Stepwise redesign of a helical minibinder against the Legionella protein VirK

Target, VirK from Legionella: MKKMFLAVFTLCSFTAQAAVELNTFQNIVDAIAEGKRITFVINLKKCTSEMPLNSAIVSVTPNAVMVIGDSRVTASDRHFTLDDPLARGTPMFDYSKFNLDSEGDASIKTTVLNASSYERLGSYQMNCKLGDGFKVFG
Binder, the 94-residue starting design: SSRQERFMARLKARLRILVDQFEKQFKASGGDPEEERELAAYAAMMAYNLFKEELEEFGIEDEDFIEEAEEWMKEFMAALYKADFDKLFALLDQ

Predicted complex (target, then binder):
């Protein structure tokens, strides 16, 4: 005797909202306050640096982002790499600190660490503009 | 002073790590002049940033000492730009 359990699973159509470019500091602050995940997209060629930059586009979605005093958005990211130009093939961590101010000036300071010893190989800084070399999506 | 001596010793130790990696990658580059120049510029920028960070971490504020250390760093960075490894190791061994 088969007991037919009529489990009606209502198919909930979840419409995934595409991330949109956040073009102003205030739009970014509002998105963070709404609990949205924020992705930084950095076009290295459009940023200024004392270091020669490869033609690359970098995407980072930090786990934690802070708004400080309605004047700054900050985040950090640590990622594994084998591709540092001074350490090709050697496991390194790139520890990046992001700072975006209310004028749309973004700075990214990266410290390169040996992944085993945490010995500092060096650091470099990039400076970018919101909506140009530094884009934010949320 | 003892703080200044510890500063120079740790700076040179960190710069030695950087130079060892730079030499390894420079020799592996296969002689492409553009790649060599980019690598040297990257190494020089990282070296100067190490220097600035060490000054801050040690709390060095003596302006005469900083000026002297910056002259040493200019000589070191010039050697990095030229990939002059004999000069680099000589500066580190001073």
């Amino acid at each position: 005797m088969k007991k037919m359990f009529l489990a009606v699973f209502t198919l909930c159509s979840f419409t995934a909202q595409a991330a949109v470019e956040l073009n102003t500091f205030q739009n970014i602050v509002d998105a963070i306050a709404e609990g949205k995940r924020i992705t930084f997209v950095i076009n290295l060629k459009k940023c200024t640096s004392e270091m020669p930059l490869n033609s690359a586009i970098v995407s980072v979605t930090p786990n934690a982002v802070m708004v400080i005093g309605d004047s700054r958005v900050t985040a950090s990211d640590r990622h594994f790499t084998l591709d540092d130009p001074l350490a090709r093939g050697t496991p390194m961590f790139d520890y990046s600190k992001f700072n975006l101010d209310s004028e749309g000036d973004a700075s990214i300071k990266t410290t390169v660490l040996n992944a085993s010893s945490y010995e500092r190989l060096g650091s470099y800084q990039m400076n970018c503009k919101l909506g140009d070399g530094f884009k934010v999506f949320g | 002073s003892s703080r200044q001596e510890r500063f120079m010793a740790r700076l040179k130790a960190r710069l030695r790590i950087l130079v060892d990696q730079f030499e390894k990658q420079f020799k592996a580059s296969g002689g492409d002049p553009e790649e060599e120049r980019e690598l040297a510029a990257y190494a020089a920028m990282m070296a100067y940033n190490l220097f600035k960070e060490e000054l801050e971490e040690f709390g060095i504020e003596d302006e005469d000492f900083i000026e002297e250390a910056e002259e040493w760093m200019k000589e070191f960075m010039a050697a990095l730009y030229k990939a002059d490894f004999d000069k680099l190791f000589a500066l580190l061994d001073q």

The site on VirK combined an edge of strand with the loops beside it. The strand residues were K109, V112 and the run from L121 to Y124. The loops supplied E50 to L53, D84 to R88, and the pair E119 and R120. The surface was therefore mixed: greasy around P85, L86 and L121, and positively charged around K109 and R120.

The starting binder met this site with its first two helices. From helix 1, I17, L18, Q21, F22 and Q25 reached E119, L121 and L86, while R14 lay near R120, a residue of the same charge. From helix 2, L39, Y42 and M46 covered the greasy part, N49 hydrogen-bonded to the backbone of S123, L50 lay against R120 and G122, and E53 formed salt bridges with K109 and R120. Everything reported below, structures and effects alike, was computed rather than measured: the complexes were predicted and then scored at the binding interface. Each step altered the incumbent, the best design up to that point.

Step 1 combined R14W and E54A, both on the binder. R14 had been close to the target's R120 with the same charge, and E54 had made only marginal contact with R120. The pair was predicted to be helpful, and the double mutant became the incumbent. W14 now lay against R120, while A54 had no lasting contact with the target; a salt bridge from the binder's E57 to R120 disappeared. Relief of the repulsion at position 14 was a likely contributor, but this step alone could not divide the credit between the two replacements.

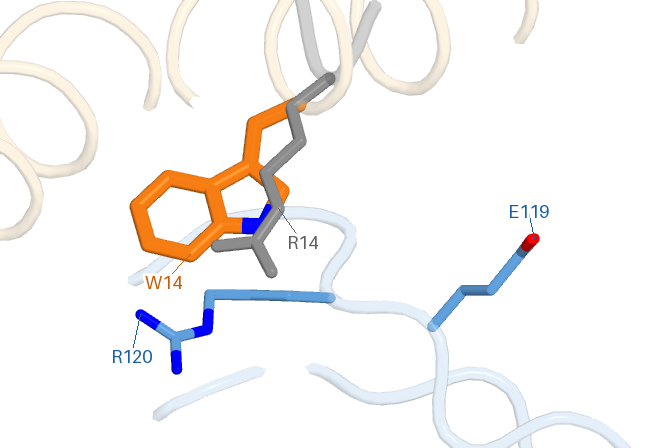
Close-up of R14W, with the old side chain in gray, the new one in orange and the target's E119 and R120 in blue. These views use one predicted model apiece and draw its polar contacts as dashes; a bond that most other predictions lack is treated as absent in the text.

Step 2 combined N49D and E53K in helix 2. N49 had hydrogen-bonded through its side chain to the backbone of the target's S123. E53 had touched K109, formed salt bridges with K109 and R120, and hydrogen-bonded to S123. The double replacement was far inferior by the score, and the incumbent stayed. The model could not place either new residue reliably against the target. A lysine at 53 would bring positive charge to a positive patch, which probably hurt, although the share due to N49D remained unknown.

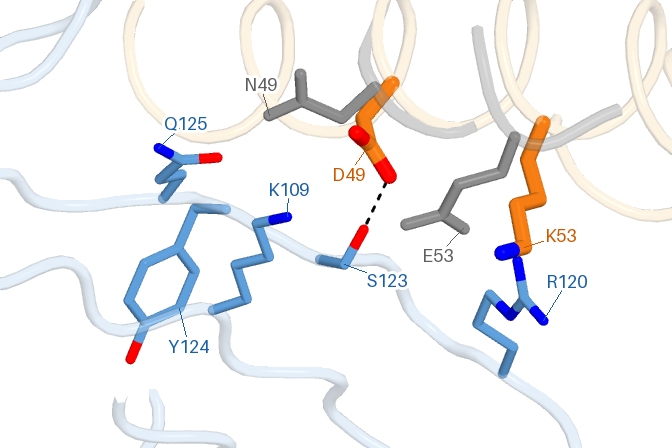
Close-up of N49D and E53K, with the target's K109, R120, S123, Y124 and Q125.

Step 3 was L50R. The binder's L50 had rested against R120 and G122 of the target. The replacement was predicted to be strongly harmful and was not kept. R50 sat close to R120, like charge facing like charge, and the contacts of W14 with R120 and of I17 with E119 were lost. New contacts from M46 to L86 and from Y48 to E50 did not compensate. Repulsion between the two arginines was the likely reason.

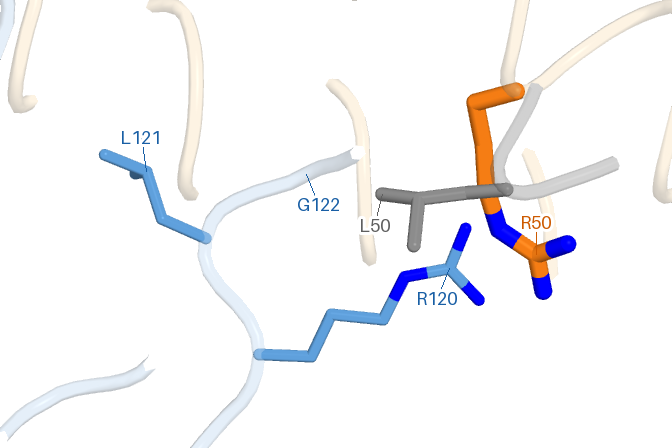
Close-up of L50R, with the target's R120, L121 and G122.

Step 4 was W14R, which restored the original residue at position 14 while leaving A54 in place. W14 had been in contact with the target's R120. By the score the reversion was inferior, and W14 remained in the incumbent. R14 once more placed a positive charge near R120. Since only one residue changed, this step showed that tryptophan was itself favored over arginine here, plausibly because it is uncharged and offers a broad aromatic surface.

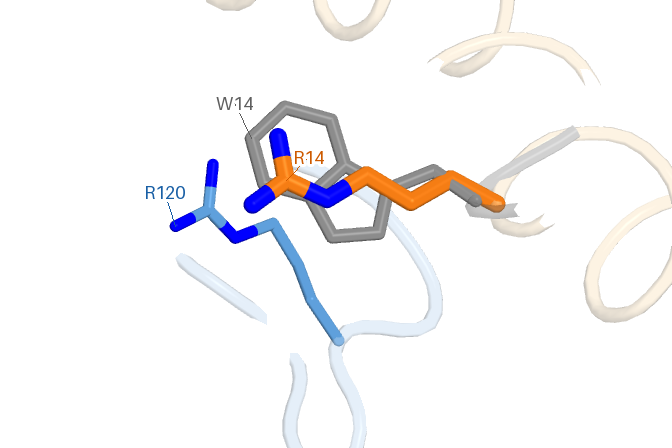
Close-up of W14R, with the target's R120.

Step 5 combined N49T and L50Y. N49 had held the backbone of the target's S123 by a hydrogen bond, and L50 had covered R120 and G122. Together the replacements were predicted to be severely harmful, so the incumbent was unchanged. T49 touched S123 and Y124, but Y50 found no stable partner on the target. Contacts from W14 to R120, I17 to E119 and Q21 to L121 also vanished. The loss of the leucine's nonpolar contact may have mattered most, though the two changes were not separated.

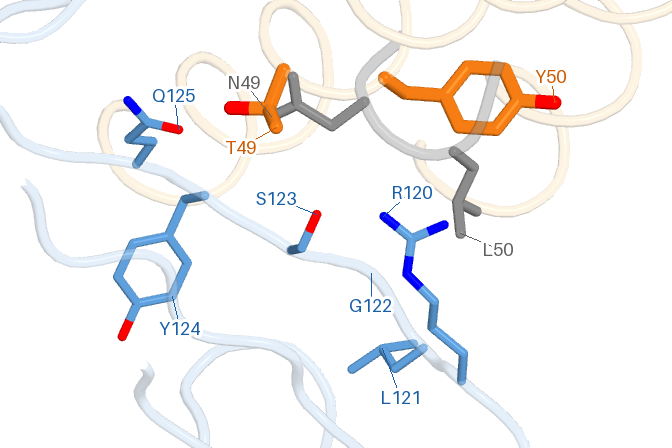
Close-up of N49T and L50Y, with the target's R120, L121, G122, S123, Y124 and Q125.

Step 6 was L18W in helix 1. L18 had made only slight contact with the target's L86 and L121. The outcome was far inferior by the score, and leucine was retained. On paper W18 gained: it lay against L86 and L121 and hydrogen-bonded to the backbone of L121, M46 reached S123 and Y124, and E57 formed a salt bridge with R120. Against this, I17 lost E119 and Q21 lost L121. The contacts do not account for so large a drop; the indole's bulk may have been too much for the space.

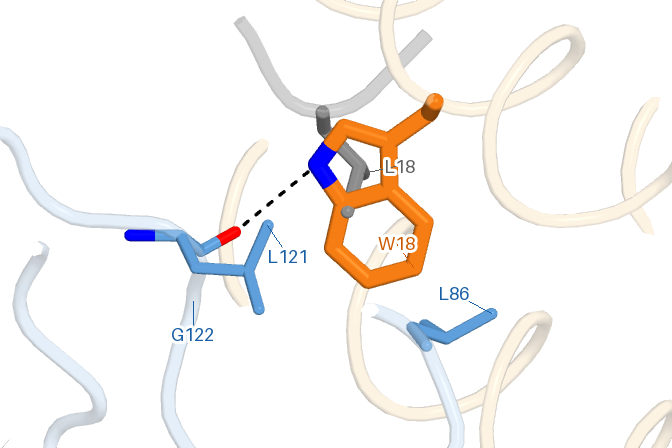
Close-up of L18W, with the target's L86, L121 and G122.

Step 7 was E53Y. The binder's E53 had touched K109, bridged K109 and R120 by charge, and hydrogen-bonded to S123. The replacement was predicted to be very harmful and was dropped. Y53 had no position that the model could assign with confidence. Tyrosine carries no negative charge to offer K109 and R120, which is the probable cause.

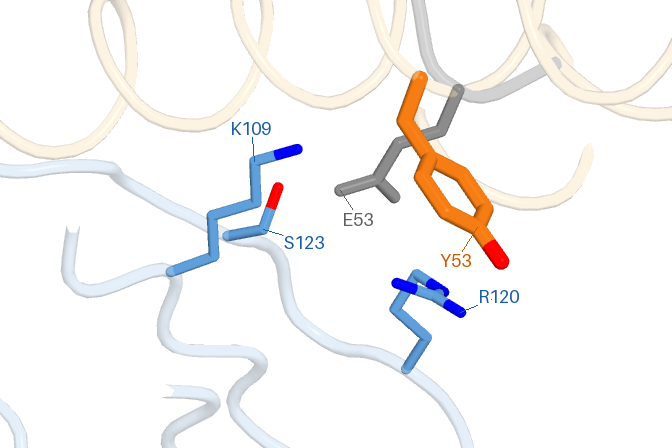
Close-up of E53Y, with the target's K109, R120 and S123.

Step 8 was E53W, at the same position and with the same contacts at stake: the salt bridges to the target's K109 and R120, the hydrogen bond to S123 and the packing against K109. This replacement, too, was far inferior by the score, and E53 stayed. The placement of W53 was likewise uncertain. Tryptophan is also uncharged, so the loss of the salt bridges again seemed the simplest explanation.

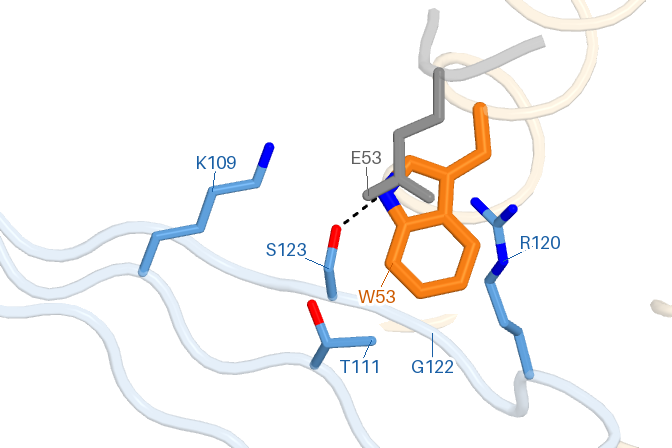
Close-up of E53W, with the target's K109, T111, R120, G122 and S123.

Step 9 was W14D. W14 had lain against the target's R120. The replacement was predicted to be harmful, and the incumbent was kept. D14 did form a salt bridge with R120, while the binder's R10 came close to R120 with like charge. A new salt bridge was evidently not enough by the score; the small aspartate probably could not replace the tryptophan's large contact surface.

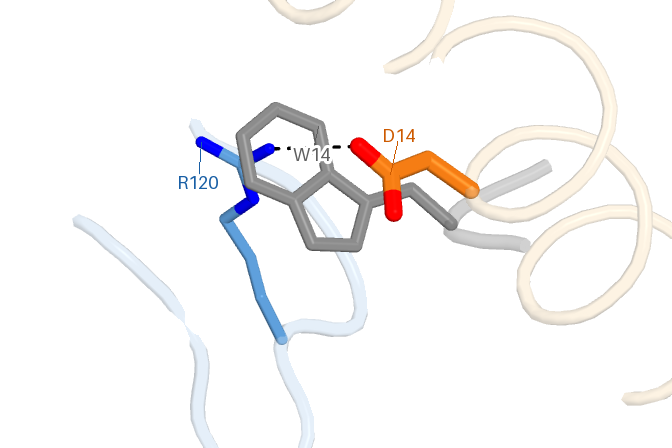
Close-up of W14D, with the target's R120.

Step 10 was L39I. The binder's L39 had rested on P85 and L86 of the target. Isoleucine proved inferior by the score and was not carried forward. I39 hardly met P85 and L86, even though Q21 gained contacts with L86 and A87, and Q25 a hydrogen bond to the backbone of R88. The two side chains are equally greasy, so the difference in their branching was the likely cause of the weaker contact.

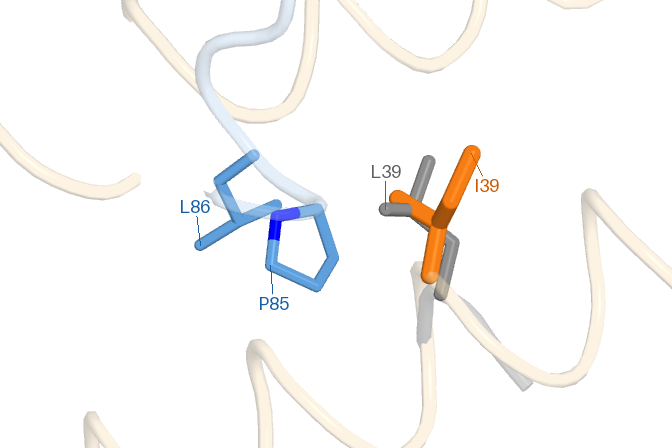
Close-up of L39I, with the target's P85 and L86.

Step 11 was N49G. N49 had used its side chain to hydrogen-bond to the backbone of the target's S123. The replacement was predicted to be helpful, and G49 entered the incumbent. G49 itself scarcely met S123, but the backbone of M46 now hydrogen-bonded to the backbone of S123. M46 also touched Y124 and Y48 touched E50, while Y42 lost Y124. Glycine has no side chain, which may have let the helix and the target's strand settle together more closely.

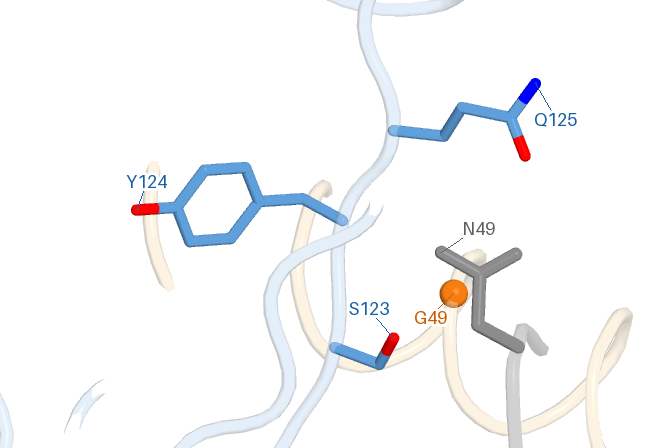
Close-up of N49G, with the target's S123, Y124 and Q125.

Step 12 was E53D. E53 had formed salt bridges with the target's K109 and R120, hydrogen-bonded to T111 and S123, and touched K109 and S123. Aspartate was superior by the score, and the design carrying it became the incumbent. D53 kept both salt bridges and the hydrogen bond to S123, and G49 gained a hydrogen bond from its backbone to S123. In exchange, the M46 backbone bond to S123 was lost, as were salt bridges from E56 to K109 and E57 to R120. The contact list does not explain the gain; it shows only that the shorter acid preserved the essential charge pairing.

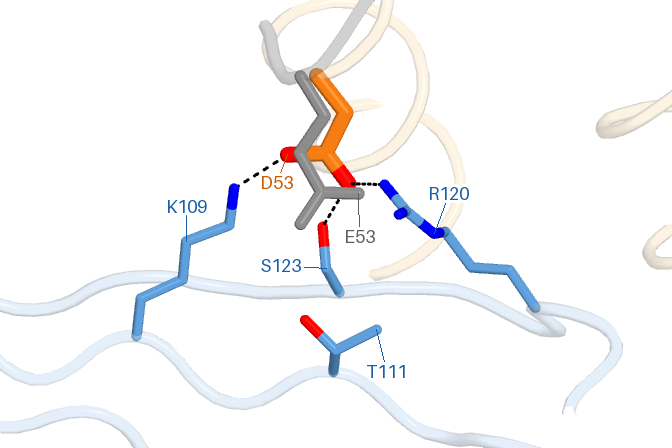
Close-up of E53D, with the target's K109, T111, R120 and S123.

Step 13 combined R3K and E63P. Neither R3 in helix 1 nor E63 in helix 3 had any lasting contact with the target. The pair was predicted to be harmless, with no real change in score, and the incumbent stood. K3 and P63 made no lasting contact either, which fits the result.

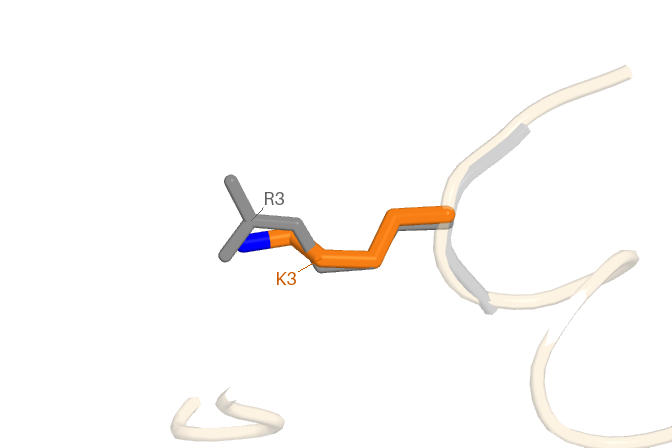
Close-up of R3K, where no target residue is close enough to be drawn.

Step 14 was M46L. M46 had covered L86, V112, L121, G122 and Y124 of the target. The score hardly moved, and methionine was kept. L46 met G122, S123 and Y124; L18 gained L121, while A43 lost L86. One nonpolar side chain had replaced another, which probably explains the even result.

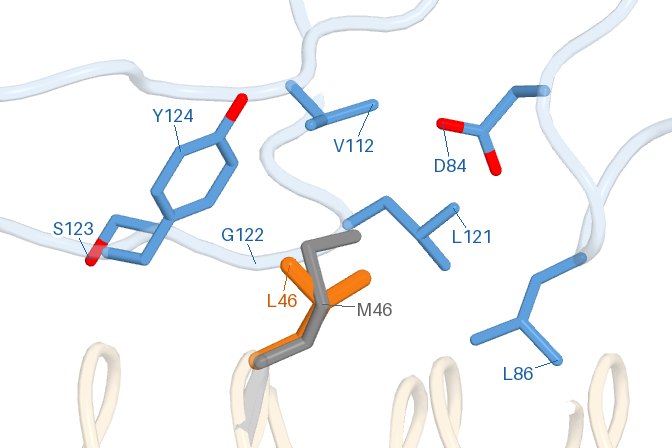
Close-up of M46L, with the target's D84, L86, V112, L121, G122, S123 and Y124.

Step 15 combined L18F and D53K. L18 had only grazed the target's L86 and L121, whereas D53 had held K109 and R120 by salt bridges and S123 by a hydrogen bond. The double replacement was predicted to be greatly harmful and was rejected. F18 lay against L86, and K53 lay against R120 despite their like charges. E57 regained a salt bridge with R120 and M45 reached L53, but Y48 lost M51 and K52 lost its salt bridge with E50. The reversed charge at 53 was a probable cause, though the part played by F18 could not be separated.

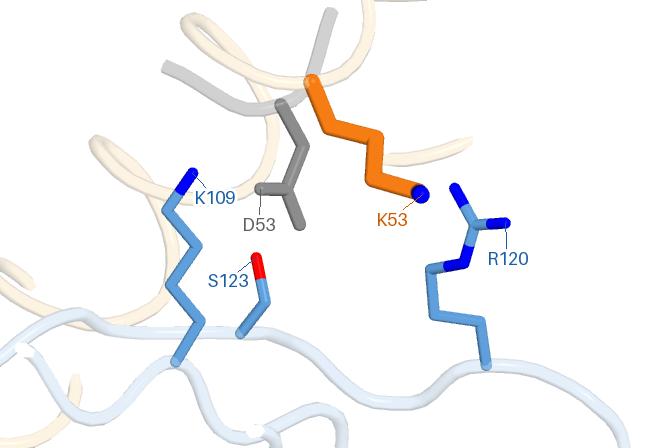
Close-up of D53K, with the target's K109, R120 and S123.

Step 16 combined I17T and M46L. I17 had touched the target's E119, and M46 had covered L86, V112, L121, G122 and Y124. The pair was harmless by prediction, and the incumbent was unchanged. T17 made only faint contact with L121, L46 met G122, S123 and Y124, and L18 gained L121. The I17 contact was apparently of small value in this setting.

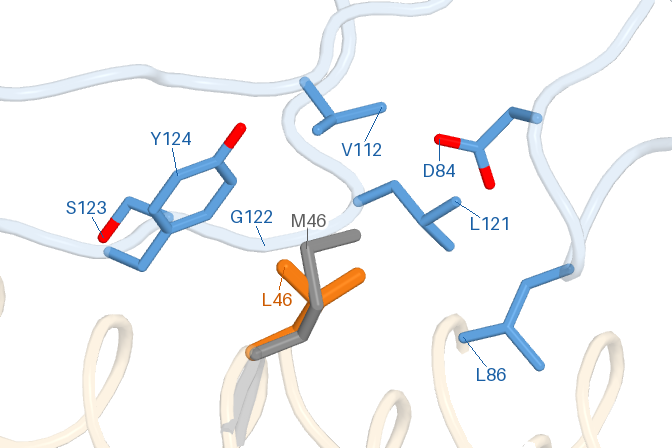
Close-up of M46L, made together with I17T, with the target's D84, L86, V112, L121, G122, S123 and Y124.

Step 17 combined F22L and M46L. F22 had rested on the target's L86, and M46 had the same five partners as before. By the score the result was level with the incumbent, which was retained. L22 still touched L86, and L46 met L121, G122, S123 and Y124. L18 gained L121, and R88 acquired a hydrogen bond from Q25 and a salt bridge from E35, while L39 and A43 lost L86. Both replacements kept nonpolar character, which may be why little changed.

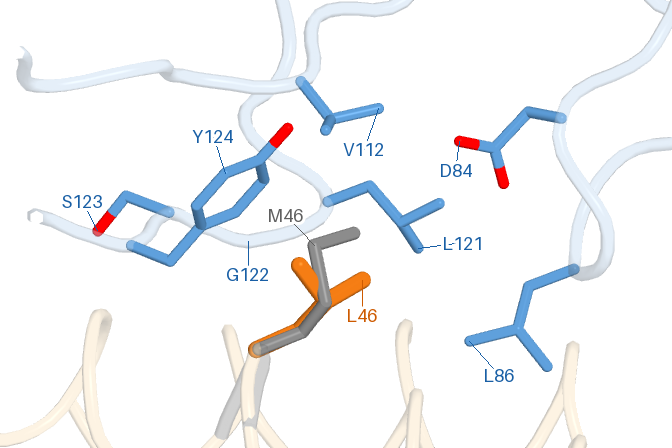
Close-up of M46L, made together with F22L, with the target's D84, L86, V112, L121, G122, S123 and Y124.

Step 18 combined Q21A and F22L. Q21 had hydrogen-bonded to the backbone of the target's L86 and touched L121, and F22 had rested on L86. The pair was predicted to be neutral, and the incumbent was not displaced. A21 only skimmed L86 and L121, while L22 kept L86. L18 gained L121, but L39, A43 and M46 all lost L86. The contacts do not show why so many losses cost nothing.

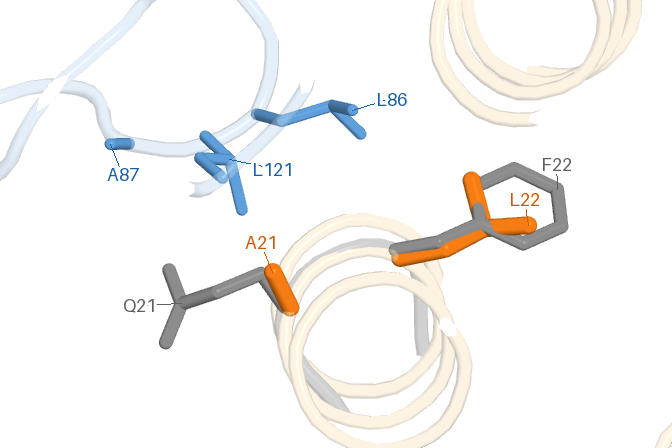
Close-up of Q21A and F22L, with the target's L86, A87 and L121.

The best design overall was therefore the one reached at step 12, which carried R14W, E54A, N49G and E53D. It was predicted to be far superior to the starting design.

Binder, the best design: SSRQERFMARLKAWLRILVDQFEKQFKASGGDPEEERELAAYAAMMAYGLFKDALEEFGIEDEDFIEEAEEWMKEFMAALYKADFDKLFALLDQ

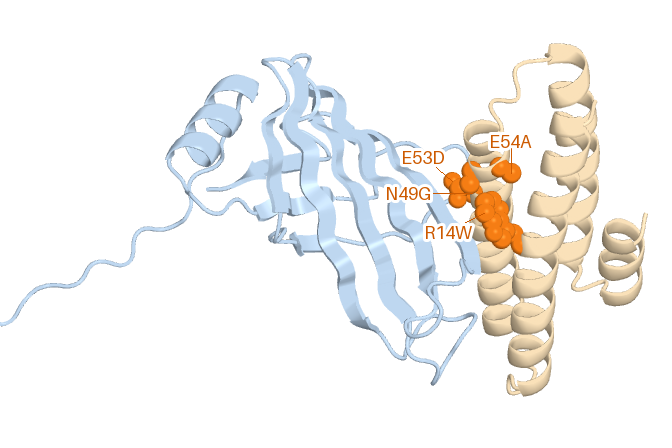
The whole final complex, with the target in pale blue, the binder in pale orange and the side chains that differ from the start as orange spheres.

Taken together, the predictions favored a binder that matched each part of this mixed surface with its own chemistry. Facing K109 and R120, position 53 needed a negative charge: aspartate ranked above glutamate, tyrosine and tryptophan each failed badly alone, and lysine did so in both of its pairings. Position 14, also beside R120, favored tryptophan over both arginine and aspartate, so charge pairing was not the best answer everywhere near that arginine. At position 50 the predictions favored leucine and spoke clearly against arginine; tyrosine was tried only alongside N49T.

Next to S123, glycine at position 49 was favored over asparagine. Aspartate and threonine there appeared only in poor pairs, so their own effects remain open. Around L86 and L121, the predictions favored leucine at 39 over isoleucine, and leucine at 18 over tryptophan, with phenylalanine at 18 untested alone. Position 46 accepted methionine or leucine equally. Positions 17, 21 and 22 tolerated the changes tried, though only in pairs, and the value of E54A was never isolated. For this target, the predictions favor keeping an acid at 53, a broad aromatic at 14, glycine at 49 and leucine at 18, 39 and 50, while avoiding added positive charge near K109 and R120 and extra bulk at 18.